Residue replacements in a minibinder against a thioesterase

Target thioesterase sequence: MYPFLRMIKELAKNANASPLPVTGTHVSHHRCWPWDLDLWRELNNGRTLTLYDLGRIPLAGRTGLTRVLLKNRWGLTMAGASVRYRKRIKMFERVEMHSRLVGWDDRFFYVEQSMWKGGDCANQIVYRSAVTDRNGIVSTDRVREALGHVDRPPQLPSWVQAWIDADAMRPWPPEQPPHEAQAENSAANVA

Starting minibinder sequence: HYTVEEIAEILEKEAKEMIKELKEEYPKSDASPDDLKEAVLEILSVSKKNKEAIKELVELLKIFR

Backbone model:
Amino acid sequence: MYPFLRMIKELAKNANASPLPVTGTHVSHHRCWPWDLDLWRELNNGRTLTLYDLGRIPLAGRTGLTRVLLKNRWGLTMAGASVRYRKRIKMFERVEMHSRLVGWDDRFFYVEQSMWKGGDCANQIVYRSAVTDRNGIVSTDRVREALGHVDRPPQLPSWVQAWIDADAMRPWPPEQPPHEAQAENSAANVA
Amino acid sequence: HYTVEEIAEILEKEAKEMIKELKEEYPKSDASPDDLKEAVLEILSVSKKNKEAIKELVELLKIFR
Repeated sequence: MYPFLRMIKELAKNANASPLPVTGTHVSHHRCWPWDLDLWRELNNGRTLTLYDLGRIPLAGRTGLTRVLLKNRWGLTMAGASVRYRKRIKMFERVEMHSRLVGWDDRFFYVEQSMWKGGDCANQIVYRSAVTDRNGIVSTDRVREALGHVDRPPQLPSWVQAWIDADAMRPWPPEQPPHEAQAENSAANVA
Repeated sequence: HYTVEEIAEILEKEAKEMIKELKEEYPKSDASPDDLKEAVLEILSVSKKNKEAIKELVELLKIFR
């Protein structure tokens, strides 16, 4: 179940939050609840991705992106993600979530988020996101112009660039495993 | 497409389910009684008085995919 109540809490809490620079960090605090748990009673890996919405949506609001998207009737969609899990999060444990834009290329914005238990990072993700309209991807230059005089991005972290380069080599669609099929059925499989 | 009224109903149902599950799961954890009390009060507070945040969420659902 999507965390509507927690999303409403974050929106209410941040209604009067000070603006952030486009590359600023939004810090938020969350607790692992019983309904967030997997079979091993630890924060579910898929649920971790859902909880990252709670930081990313207020980040968009505080940087001015949300207003720009609404004004221009633009959408924001995830085009990819890279996630690392290093520490377990147990029921009722608190985390500090960090959310920030780390850079962009011609088509995509890259947002890094992380969850911290005390001084230890438990997990980290980078999202590749696109701003879209009816015609497809809106260039990052157009989005930056709409945001108004946004400075040049910091250089993307080298590992993010390596991920981008590696992802550019992935075949699409992925290779399908061979199917066991009798020779006489080969023509039927073409249709 | 969610209306403000639909989200308000979802929040009320979610709050009831969350409180029920907290009561069942709390004894199985190391959480303090104060942690449980804070969680219940937060759930109830958020579920009842955030009409402006609900309106904002309705608008955000048009953007985020």

All structures and effects described here come from computational prediction, and none has been confirmed by experiment.

Round 1 changes the binder from E to D at position 42, and predicted binding is essentially unchanged. E42 lies against target K9 and forms a salt bridge with it, while the shorter D42 keeps only the bridge. The charge pairing may therefore matter more than the packing. The starting design remains the parent sequence.

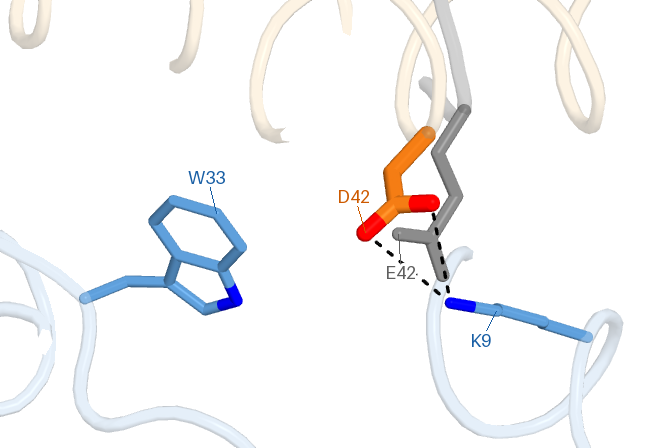
E to D at position 42, with the old side chain in gray, the new one in orange, and target K9 and W33 in blue. These views use one predicted model apiece and draw its polar contacts as dashes; the text follows the consensus of the predictions, so the two can differ.

Round 2 combines E to Y at position 21 with E to Q at position 25, and computed binding goes down. Y21 keeps the contacts with target P34 and W35, but the neutral Q25 loses both its contact with P34 and the salt bridge to target R41. The missing bridge is a plausible cause, although the two replacements are not separated. Neither is kept.

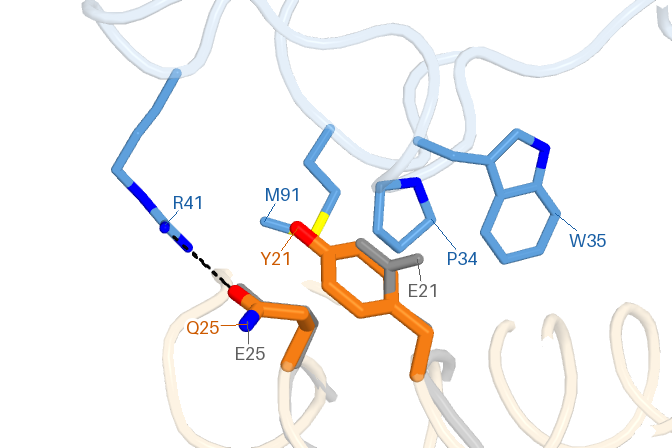
E to Y at position 21 and E to Q at position 25, with target P34, W35, R41 and M91.

In round 3, E to F at position 14 and V to Y at position 46 give a variant predicted to bind much more weakly. In the parent sequence, E14 hydrogen-bonds to the backbone of target F4 and L5, and V46 sits against target L5, I8 and K9. The variant cannot be placed reliably on the target. Phenylalanine cannot make those hydrogen bonds and tyrosine may be too bulky, so either could be responsible. Both are dropped.

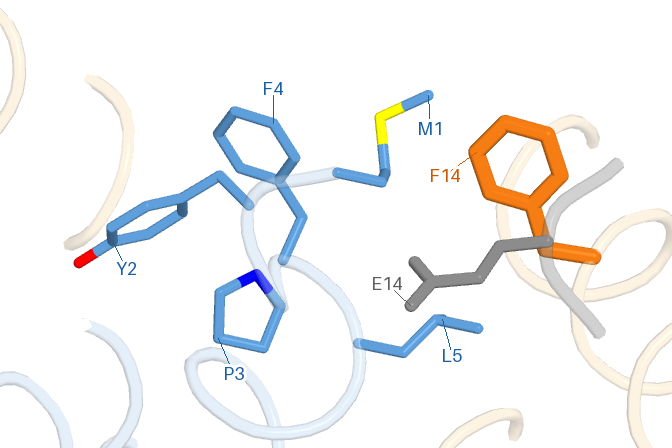
E to F at position 14, with target residues M1 through L5.

Round 4 makes one replacement, V to T at position 46, and predicted binding is stronger. T46, in the second helix, still touches target L5 and K9 but no longer I8. Threonine resembles valine in shape and adds a hydroxyl, which may suit a site beside a charged lysine, though the contacts do not explain the gain. This variant becomes the parent sequence.

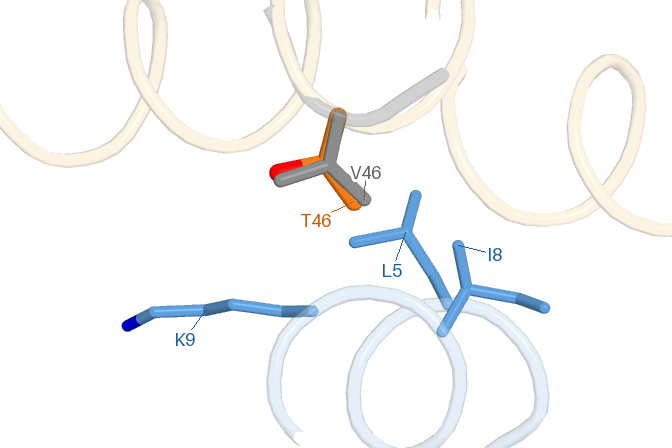
V to T at position 46, with target L5, I8 and K9.

With S to E at position 29 in round 5, computed binding goes down. The small loop residue S29 rests against target F92, whereas E29 finds no stable partner. Binder Y26 gains a contact with target M91, but binder L22 loses target W33, and binder E25 loses target P34 and R41. The longer, charged side chain appears to disturb the surrounding patch, and S29 stays.

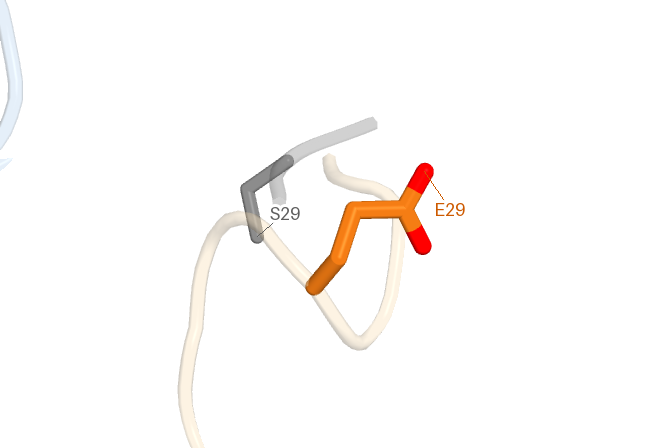
S to E at position 29, with the parent binder superimposed on the variant's pose.

Round 6 tests E to L at position 14, and predicted binding is much weaker. The parent's E14 touches target L5 and hydrogen-bonds to the backbone of F4 and L5, while the variant has no dependable bound arrangement. Those target residues begin a helix, where exposed backbone NH groups favor an acceptor such as a carboxylate. E14 probably caps this helix, which leucine cannot do, and it is retained.

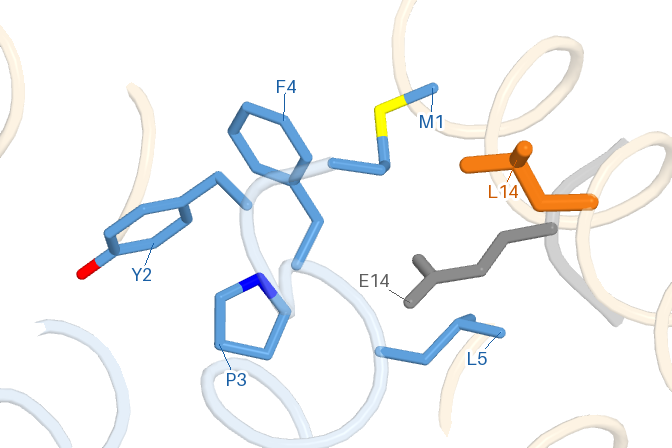
E to L at position 14, with target residues M1 through L5.

In round 7, I to S at position 63 sends computed binding sharply down. I63, at the end of the third helix, nestles against target L69 and L70. S63 preserves the backbone hydrogen bond to target L76 but loses both leucines, suggesting that this site also needs a substantial hydrophobic side chain. The parent sequence stands.

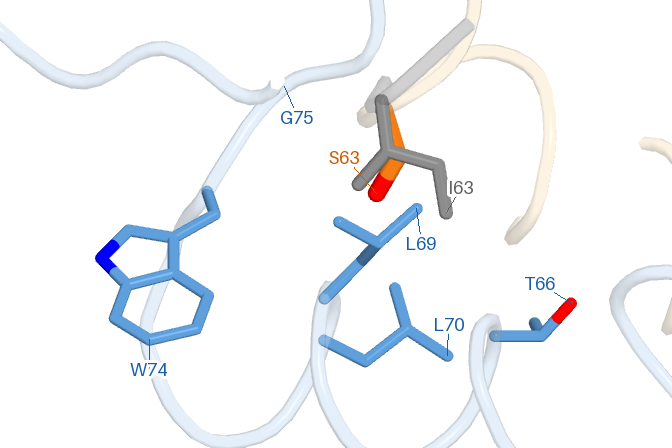
I to S at position 63, with target T66, L69, L70, W74 and G75.

Round 8 pairs E to I at position 14 with F to M at position 64, and the variant is predicted to bind far more weakly. Its placement is too uncertain to assign contacts. Isoleucine lacks the hydrogen-bonding group of E14, which could suffice given round 6. F64 normally lies against target I57, A60 and L76, and whether methionine can serve there remains open. Neither replacement is carried forward.

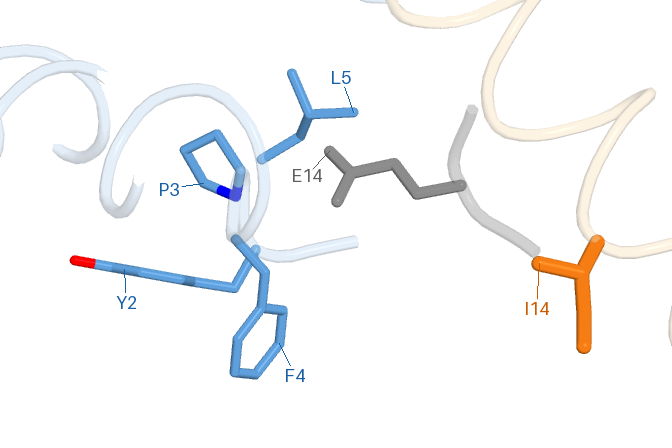
E to I at position 14, with the variant superimposed on the parent's pose beside target Y2, P3, F4 and L5.

Round 9 introduces L to D at position 22 and E to D at position 38, and predicted binding is far weaker. In the parent sequence, L22 meets target W33, P34, W35 and F92, while E38 only grazes target R94. No well-defined complex emerges for the variant. Placing a charge against that largely aromatic patch seems the likelier cause, though it is not isolated. The pair is discarded.

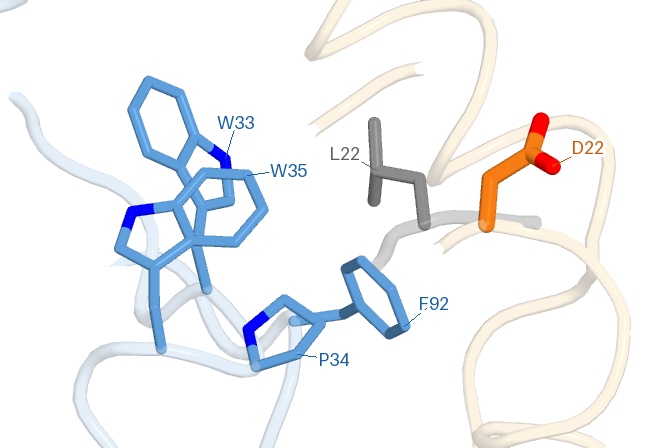
L to D at position 22, with target W33, P34, W35 and F92.

In round 10, M to V at position 18 accompanies A to R at position 53, and computed binding goes down steeply. M18 reaches target L5 and W35, and A53 fits among target I8, L11 and A12. The variant's own contacts cannot be trusted. Arginine may crowd the alanine's site, or the shorter, branched valine may suit the first helix poorly. The parent sequence is unchanged.

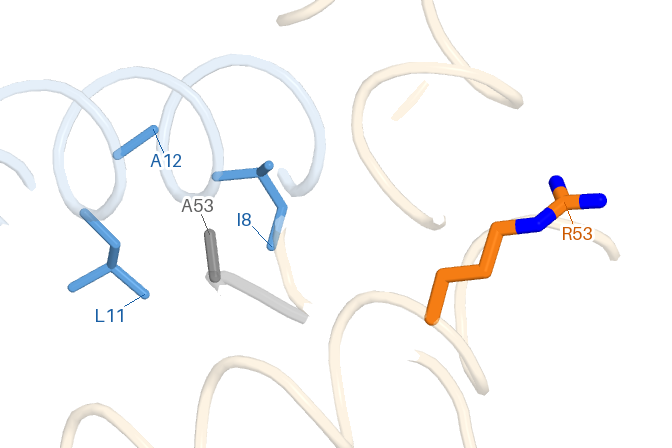
A to R at position 53, with the variant superimposed on the parent's pose beside target I8, L11 and A12.

Round 11 applies E to P at position 14 and E to D at position 42, giving much weaker predicted binding. The variant has no reliable position on the target. Since D42 alone makes little difference in round 1, suspicion falls on proline, which removes the hydrogen bonds to target F4 and L5 and may distort the binder's first helix. Both replacements are set aside.

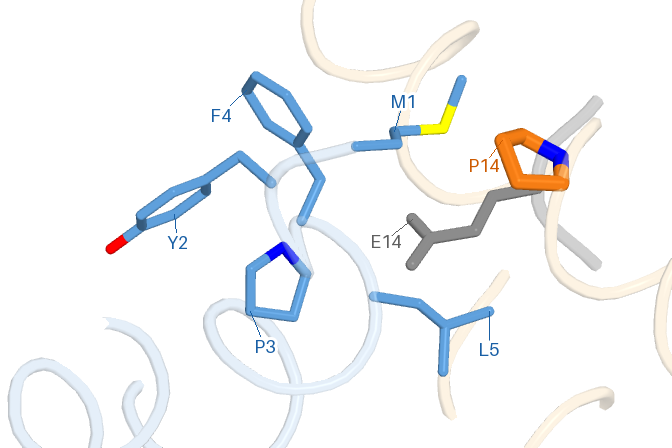
E to P at position 14, with target residues M1 through L5.

Round 12 combines M to Q at position 18 with S to A at position 47, and the variant is predicted to bind much more tightly. Q18 keeps methionine's contact with target W35 but gives up target L5, while A47, like the serine before it, only brushes L5. These contacts do not account for the gain. Glutamine may suit a partly exposed site, and alanine may stabilize the second helix, but neither can be credited alone. Both join T46 in the parent sequence.

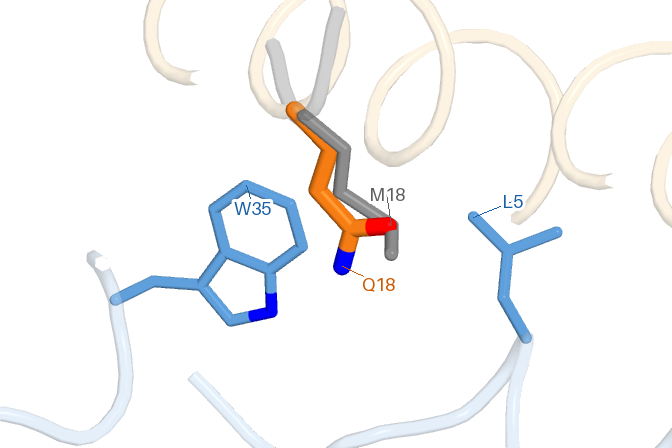
M to Q at position 18, with target L5 and W35.

After A to I at position 53 in round 13, predicted binding is weaker. I53 still touches target I8 and A12 but loses target L11. Binder N50 and I54 also lose target I8, and binder E56 loses target L11, while binder K49 picks up I8. The added bulk seems to shift the start of the third helix, consistent with the crowding proposed for arginine. A53 is retained.

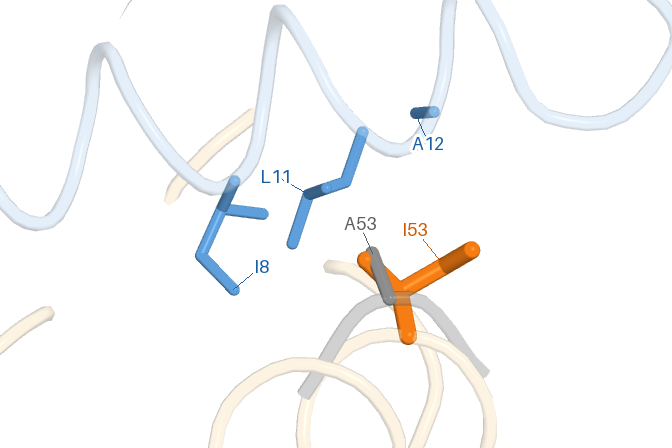
A to I at position 53, with target I8, L11 and A12.

Round 14 brings E to A at position 25 and I to V at position 43, and computed binding goes down markedly. A25 keeps the contacts with target P34 and M91 but cannot bridge to R41, and V43 loses isoleucine's marginal contact with target L5 and W35. A new salt bridge between binder E38 and target R31 does not make up the difference. The R41 bridge also disappears in rounds 2 and 5, which suggests it matters, although other changes accompany each loss. Neither replacement is adopted.

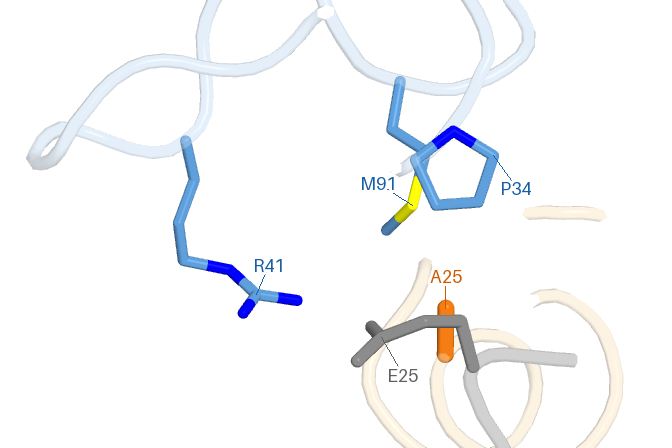
E to A at position 25, with target P34, R41 and M91.

In round 15, E to L at position 14 and E to Y at position 42 yield a variant predicted to bind much more weakly. Its bound arrangement is unresolved. Leucine cannot hydrogen-bond to target F4 and L5 as E14 does, and tyrosine cannot reproduce the salt bridge to target K9. L14 alone has a similar outcome in round 6, so the effect of Y42 is unknown. Both are rejected.

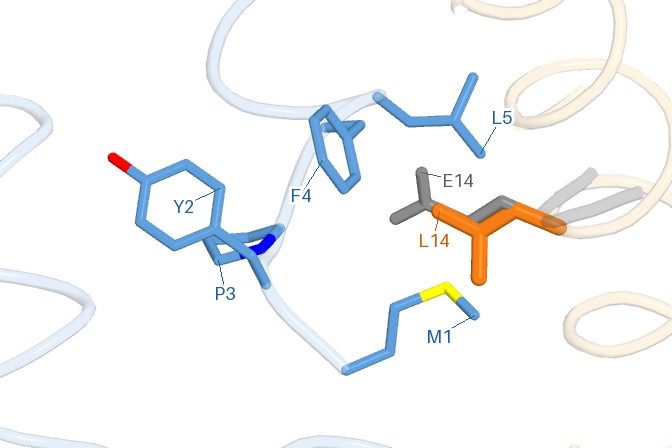
E to L at position 14, with target M1, Y2, P3, F4 and L5.

The best design is that of round 12, carrying M to Q at position 18, V to T at position 46 and S to A at position 47. It is predicted to bind much more tightly than the starting design, and its interface is modelled with confidence.

Final sequence: HYTVEEIAEILEKEAKEQIKELKEEYPKSDASPDDLKEAVLEILSTAKKNKEAIKELVELLKIFR

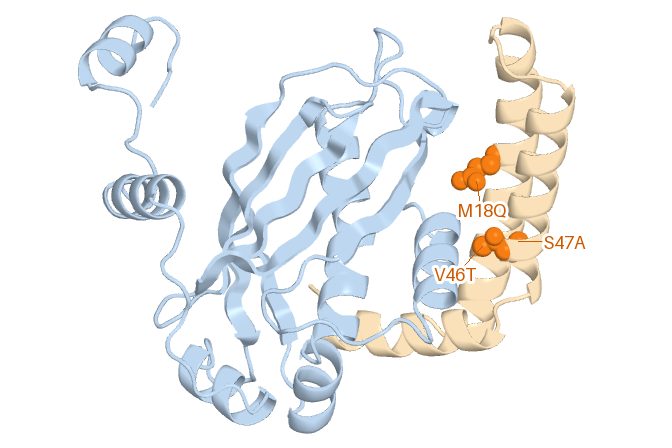
The whole final complex, with the target in pale blue, the binder in pale orange, and side chains that differ from the start as orange spheres.

Against this target, the predictions favor glutamate at binder position 14, hydrogen-bonded to the backbone of target F4 and L5, and a sizeable hydrophobic residue at 63 against target L69 and L70. Binder L22 and F64 cover further nonpolar patches, though neither is tested alone. Acidic side chains appear to suit position 25, facing target R41, and position 42, where either E or D pairs with target K9. Small residues are favored at 29 and 53, threonine at 46, and glutamine at 18 together with alanine at 47. The predictions argue against nonpolar residues or proline at 14, serine at 63, added bulk at 29 or 53 and, less certainly, a charge at 22 or the loss of one at 25.